Mutating a nanobody against a Deinococcus DUF2190 family protein

The starting design was a 118-residue nanobody that sat against a DUF2190 family protein from Deinococcus, using CDR2, CDR3, some framework and a little of CDR1. Nobody measured binding here, so all the structures and outcomes are computed predictions.

Target: MKKQIRVGNVGYNGQDPKGGITYKVVAGAEKGDIVGPTANPGEVERPAAGKPFVGELVTLERDGVGSVHRGEVTIARRTGAITPGFTELATDGTGGVQAAASAGTGTRCHVIATDADSVAFYIL

Starting nanobody: QVQLQESGGGLVQAGGSLRLSCAGSGRTSDISIMAWFRQAPGKEREFVSSIRLRSGSTVYRDSVKGRFTIARDNAANAVYLQMNSLKPEDTAVYYCAAVLRGRKGFYWGQGTQVTVSS

Structure prediction before any mutation:
């Protein structure tokens, strides 16, 4: 783990409590969305389907800065079938997740459980 | 509970346009996102586009970006999908879906057939 790295206008030092990471958030993403990076460093958005992601947007301040959590178990909306186990997930275009189309196209996760609408997972 | 009804599907030649509509009824004040998915025969249902109703923020599948436009009706309980420059690979049943605030699951419409002939 790196001690500190600066990405855009946000400093990352590995000391964020509870695994939260501060990002600039593109307008239109909201709390509860699974978000991923934009082309701009230190910035996240609600991505189209089939993309890798950073984590769940948990807080969002008026100035467009938010906290993204990736080290905790996440309960997200699932689109389509997801098999529990070690697998790759991708964004679903609606702020939830789906199975990644192929190896290397998503985010490596441990999927703990699913129900009819949701998936419990954490990012590896 | 939310009920969704799609309309506007049909047969169109490649290069043509169609406009799909999705009207919601029931607990529509709780809808946060409206989305379009599609399913071709023998394939899995795939994301096409979504809109967050409160902000108007839109997201598109890469293969339709620049050709399709999702927008909300001013009535707030409906969305449409304007599909331009249609290609035979756009042929599918198009489903409207809604996500309610505070819920994880989708409410689905019954689908409307779009057929693009070459």
């Amino acid at each position: 783990m790196k001690k500190q790295i600066r990405v855009g206008n946000v400093g990352y030092n590995g000391q964020d409590p509870k695994g939260g990471i501060t990002y600039k958030v593109v307008a239109g993403a909201e709390k509860g969305d699974i978000v991923g990076p934009t082309a701009n460093p230190g910035e996240v958005e609600r991505p189209a389907a089939g993309k890798p992601f950073v984590g769940e947007l948990v807080t969002l301040e008026r100035d467009g800065v938010g906290s993204v959590h990736r080290g905790e178990v996440t309960i997200a909306r699932r689109t389509g079938a997801i098999t529990p186990g070690f697998t790759e997930l991708a964004t679903d275009g609606t702020g939830g997740v789906q199975a990644a189309a192929s190896a290397g196209t998503g985010t490596r996760c441990h999927v703990i459980a699913t129900d009819a609408d949701s998936v419990a997972f954490y990012i590896l | 509970q939310v009920q969704l009804q799609e309309s506007g599907g049909g047969l169109v030649q490649a290069g043509g346009s169609l406009r799909l509509s999705c009207a919601g009824s029931g607990r529509t004040s709780d809808i946060s996102i409206m989305a379009w998915f599609r399913q071709a025969p023998g394939k899995e249902r795939e994301f096409v586009s979504s809109i967050r109703l409160r902000s108007g923020s839109t997201v598109y599948r890469d293969s339709v970006k620049g050709r399709f436009t999702i927008a909300r009706d001013n009535a707030a309980n409906a969305v449409y999908l304007q599909m331009n420059s249609l290609k035979p690979e756009d042929t599918a049943v198009y489903y409207c879906a809604a996500v309610l605030r505070g819920r994880k699951g989708f409410y689905w419409g019954q689908g409307t057939q779009v057929t693009v002939s070459s």

Numbering runs sequentially along each chain, without an antibody scheme. CDR2 lay against target G28, E30, D33 and R46, while CDR3 covered target R77, T79, T94, D117 and S118. In the framework, F37 and F47 added packing, and D62 formed a salt bridge with target K51. Each variant carried one nanobody mutation and was compared with the reference, meaning the best design up to that point.

R52Q changed a CDR2 arginine that formed salt bridges with target E30 and D33 and hydrogen bonded to the G28 backbone, despite lying near target R46. The predicted interaction lost a great deal of strength against the reference. No reliable pose emerged, probably because neutral glutamine cannot replace the charge pairing.

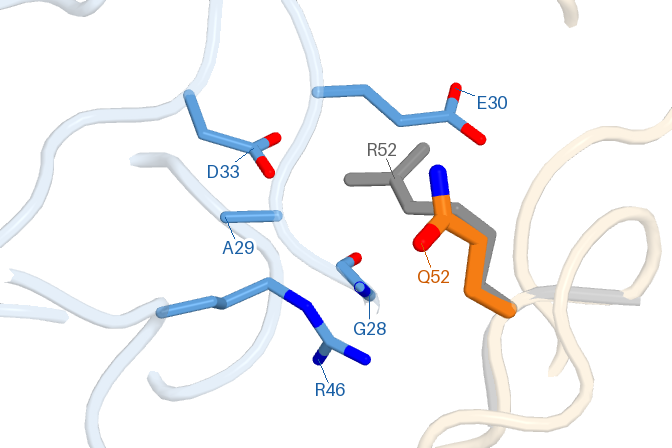
R52Q overlaid on the reference pose near target G28, E30, D33 and R46, with the old side chain gray, the new one orange and target residues blue. Here and below, any dashes link polar atoms that lie close in one sampled model; only those that persist from model to model count as bonds in the text.

S55L replaced a CDR2 serine that only grazed target G28. The variant's modelled grip was far looser than before. The nanobody could not be placed with confidence, which suggests that this spot tolerates a bulky hydrophobic group poorly.

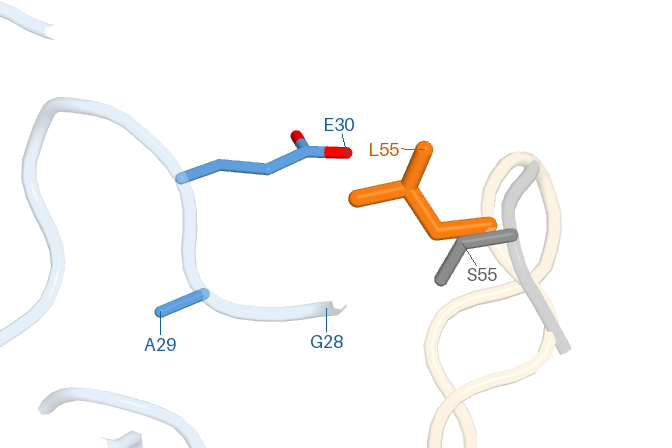
S55L overlaid on the reference pose, beside target G28, A29 and E30.

R54F swapped out a CDR2 arginine with no consistent target contact. It likely made the nanobody a looser binder than the reference. Phenylalanine found no lasting partner either, so the contacts don't explain the loss.

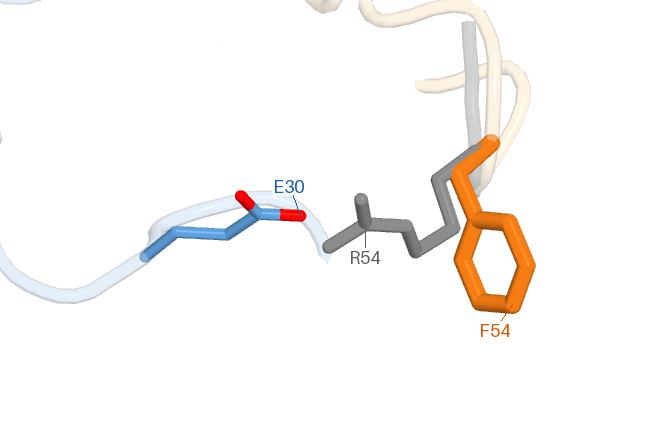
R54F shown with target E30.

S57M altered a CDR2 serine that rested on target G28 and hydrogen bonded through its backbone to target R46. The mutation badly hurt predicted binding. No dependable pose was found, perhaps because the longer methionine kept that backbone from approaching the target.

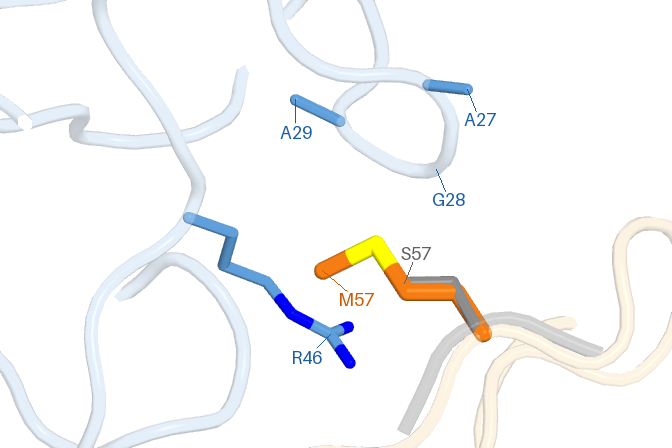
S57M beside target A27, G28, A29 and R46.

F106Y added a hydroxyl to a CDR3 ring lying against target R77, T79 and T94. The computed interaction gained strength, and this variant became the reference. Tyrosine kept the packing and added hydrogen bonds to target T79, D92 and T94, so the hydroxyl seemed well matched to this polar patch. Elsewhere, nanobody R54 gained a salt bridge with target E30, and nanobody K104 gained packing against target A76 and a backbone hydrogen bond to R77.

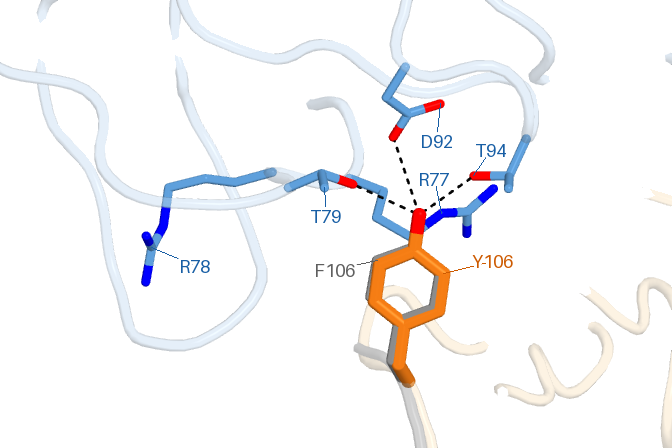
F106Y among target R77, T79, D92 and T94.

G105Y, made with Y106 in place, replaced a CDR3 glycine that brushed target D117. The predicted grip was much looser than before. Tyrosine packed against D117 and the framework picked up contacts, but nanobody K104 lost its hold on target A76 and R77. The loop may need glycine's flexibility or small size to seat that neighbor.

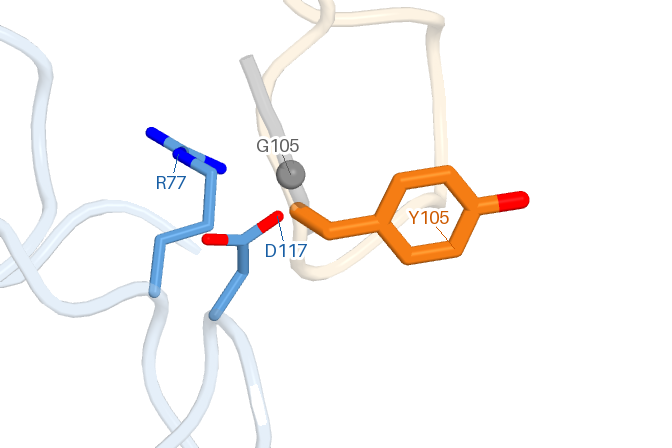
G105Y near target R77 and D117.

R54L removed the arginine that now paired with target E30. The result was expected to be a far looser binder than the reference. Leucine made no stable contact, and nanobody K104 lost its packing against target A76 and its backbone bond to R77. Together with R54F, this suggested that hydrophobic residues suit the position poorly.

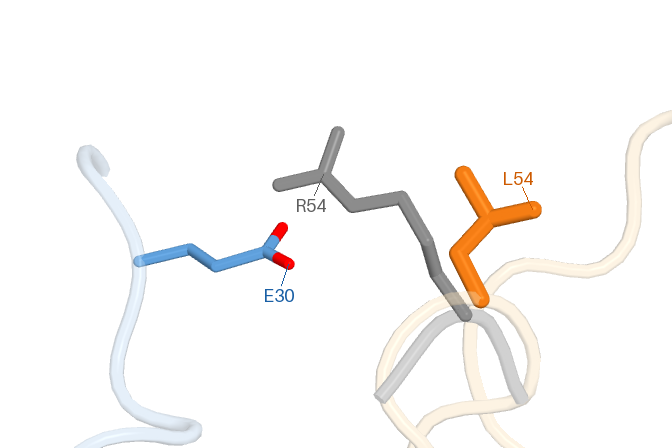
R54L shown with target E30.

Y106I exchanged the tyrosine that contacted target R77, T79, D92 and T94 for a branched aliphatic residue. This hurt modelled binding. Isoleucine only skimmed R77, and nanobody K104 lost contacts too, although nanobody F37 and V99 now met target T94. Losing both the ring's packing and the hydroxyl's hydrogen bonds was the probable cause.

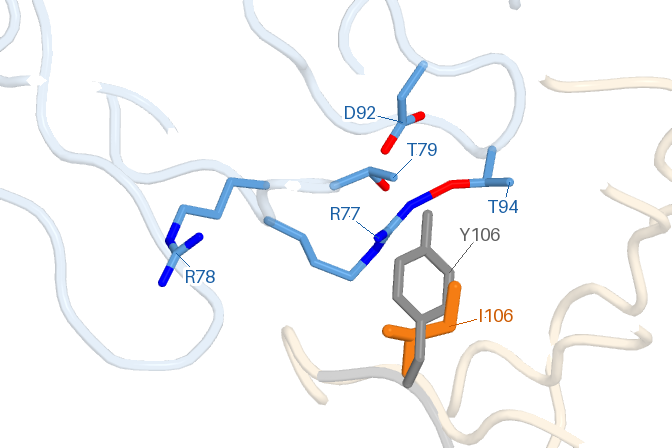
Y106I with target R77, T79, D92 and T94.

R54K put a different positive residue in place of the arginine paired with target E30. The predicted interaction kept roughly the strength of the reference, which retained R54. Lysine had no persistent contact, so the salt bridge itself looked dispensable. Positive charge near the acidic patch, or simply a water-friendly side chain, would fit all three substitutions here.

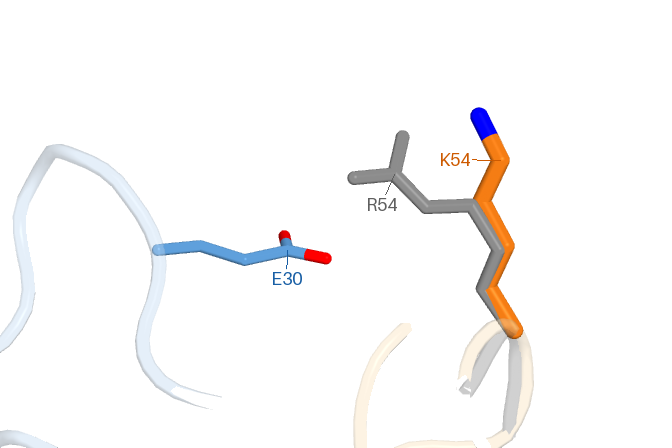
R54K shown with target E30.

R103L changed a CDR3 arginine in marginal contact with target R77. The computed grip was looser than before. Leucine settled against target I75, A76 and R77, but nanobody K104 lost its A76 packing and its backbone bond to R77. The new contacts apparently came at the expense of more useful ones next door.

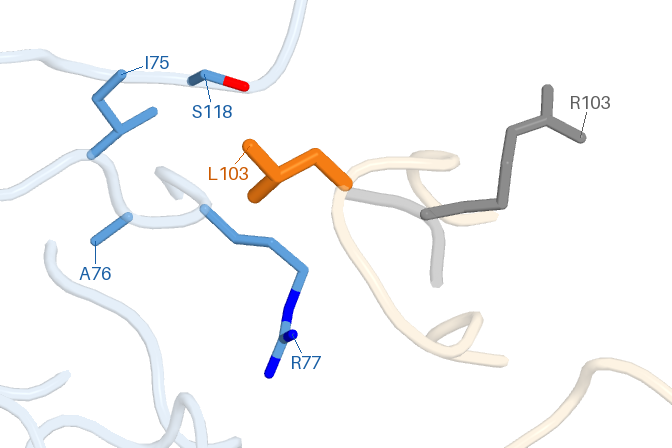
R103L beside target I75, A76, R77 and S118.

K104H replaced the CDR3 lysine that lay along target I75, A76, R77 and D117, with its backbone bonded to R77. It likely made a tighter binder, and it joined F106Y in the reference. Histidine preserved those contacts and added a hydrogen bond to target S118. That bond, the ring's fit or less positive charge beside R77 could each have contributed.

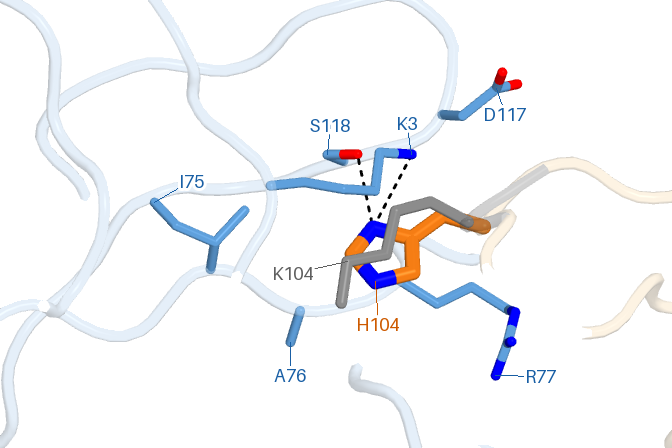
K104H among target I75, A76, R77, D117 and S118.

H104Y put a larger ring in place of the histidine, which covered that same patch and bonded to target S118. It neither helped nor hurt predicted binding appreciably, and H104 stayed. Tyrosine kept the packing and the backbone bond, and it touched S118 without hydrogen bonding. Ring packing may therefore matter more than that particular bond.

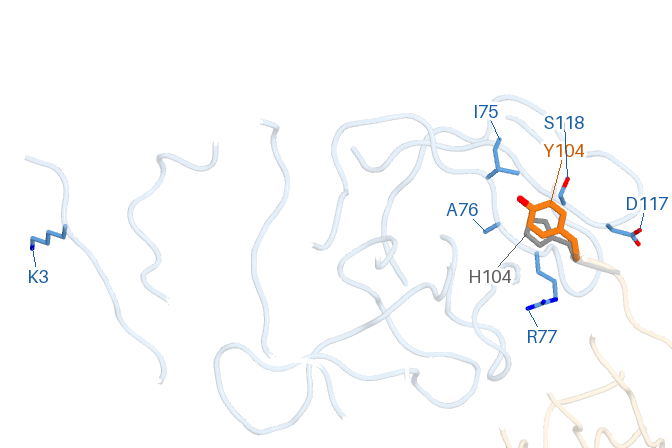
H104Y among target I75, A76, R77, D117 and S118.

H104A cut the side chain spanning target I75, A76, R77, D117 and S118 back to a methyl group. The modelled interaction was far weaker than that of the reference. Alanine reached only D117, and the backbone bonds from nanobody positions 103 and 104 to target R77 both disappeared. Nanobody Y106 regained a bond to target D92 that the reference now lacked, but that did not compensate. A substantial side chain at 104 probably helps hold the loop against the target strand.

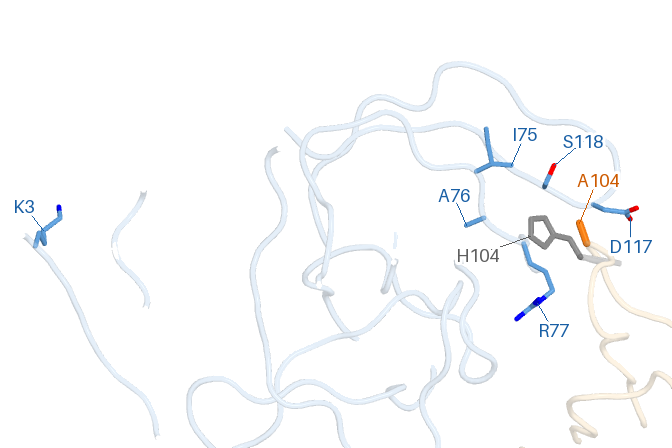
H104A with target I75, A76, R77, D117 and S118.

R52N put a short amide in place of the arginine that engaged target G28, E30 and D33. The expected grip was far looser than before. As with glutamine, there was no trustworthy pose, again pointing to a need for arginine's charge and reach.

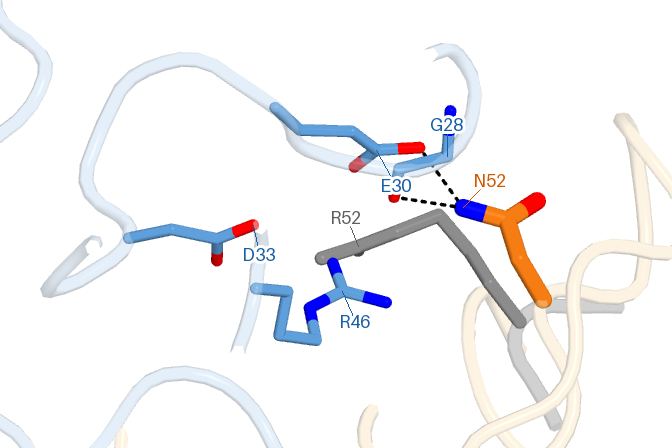
R52N near target G28, E30, D33 and R46.

S55D placed an acid where serine lightly touched target G28. It likely made the nanobody a much looser binder. Aspartate still only grazed G28, while the framework packing shifted, nanobody S50 lost its bond to target R46, and nanobody I33 came off target T94. Repulsion from target E30 is plausible, though leucine's similar result suggests a more general preference for something small.

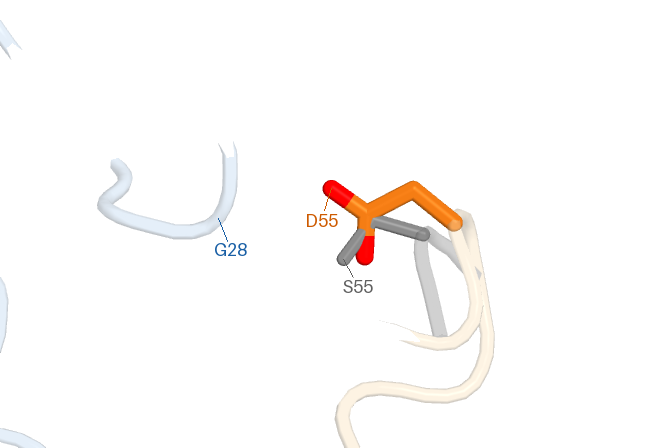
S55D beside target G28.

H104T substituted a small branched residue for the histidine contacting target I75, A76, R77, D117 and S118. This hurt computed binding. Threonine kept its backbone bond to R77 and packed against R77, D117 and S118, but it missed I75 and A76. As with alanine, nanobody R103 lost its bond to target R77, and nanobody Y106 regained one to target D92. Partial coverage of the patch may explain why the loss was smaller than alanine's.

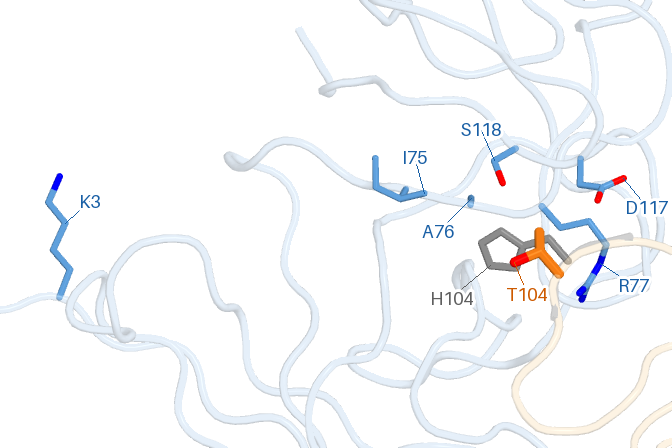
H104T with target I75, A76, R77, D117 and S118.

The best design overall carried F106Y and K104H. It was predicted to bind far better than the starting nanobody, with a confidently modelled interface.

Final nanobody: QVQLQESGGGLVQAGGSLRLSCAGSGRTSDISIMAWFRQAPGKEREFVSSIRLRSGSTVYRDSVKGRFTIARDNAANAVYLQMNSLKPEDTAVYYCAAVLRGRHGYYWGQGTQVTVSS

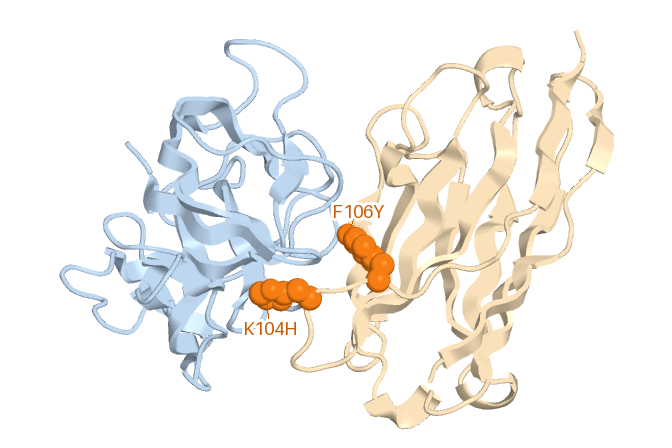
The final complex, with the target pale blue, the nanobody pale orange and the H104 and Y106 side chains as orange spheres.

Against this target, the predictions favor a binder anchored through both CDR2 and CDR3. In CDR2 they favor arginine at 52 facing target E30 and D33, small serines at 55 and 57 beside target G28, and arginine or lysine at 54. In CDR3 they favor tyrosine at 106 to pack and hydrogen bond around target T79 and T94, glycine at 105, and a histidine or tyrosine ring at 104, with the loop backbone bonded to target R77. Nanobody I33, F37, F47, S50, V59, D62 and V99 also contacted the target but were never varied.

The predictions argue against neutral amides at 52, hydrophobic residues at 54, bulk at 55, 57 or 105, an acid at 55, small side chains at 104 and loss of the ring at 106. They also disfavor extra packing that disturbs a neighbor's backbone bond to target R77, as leucine at 103 did.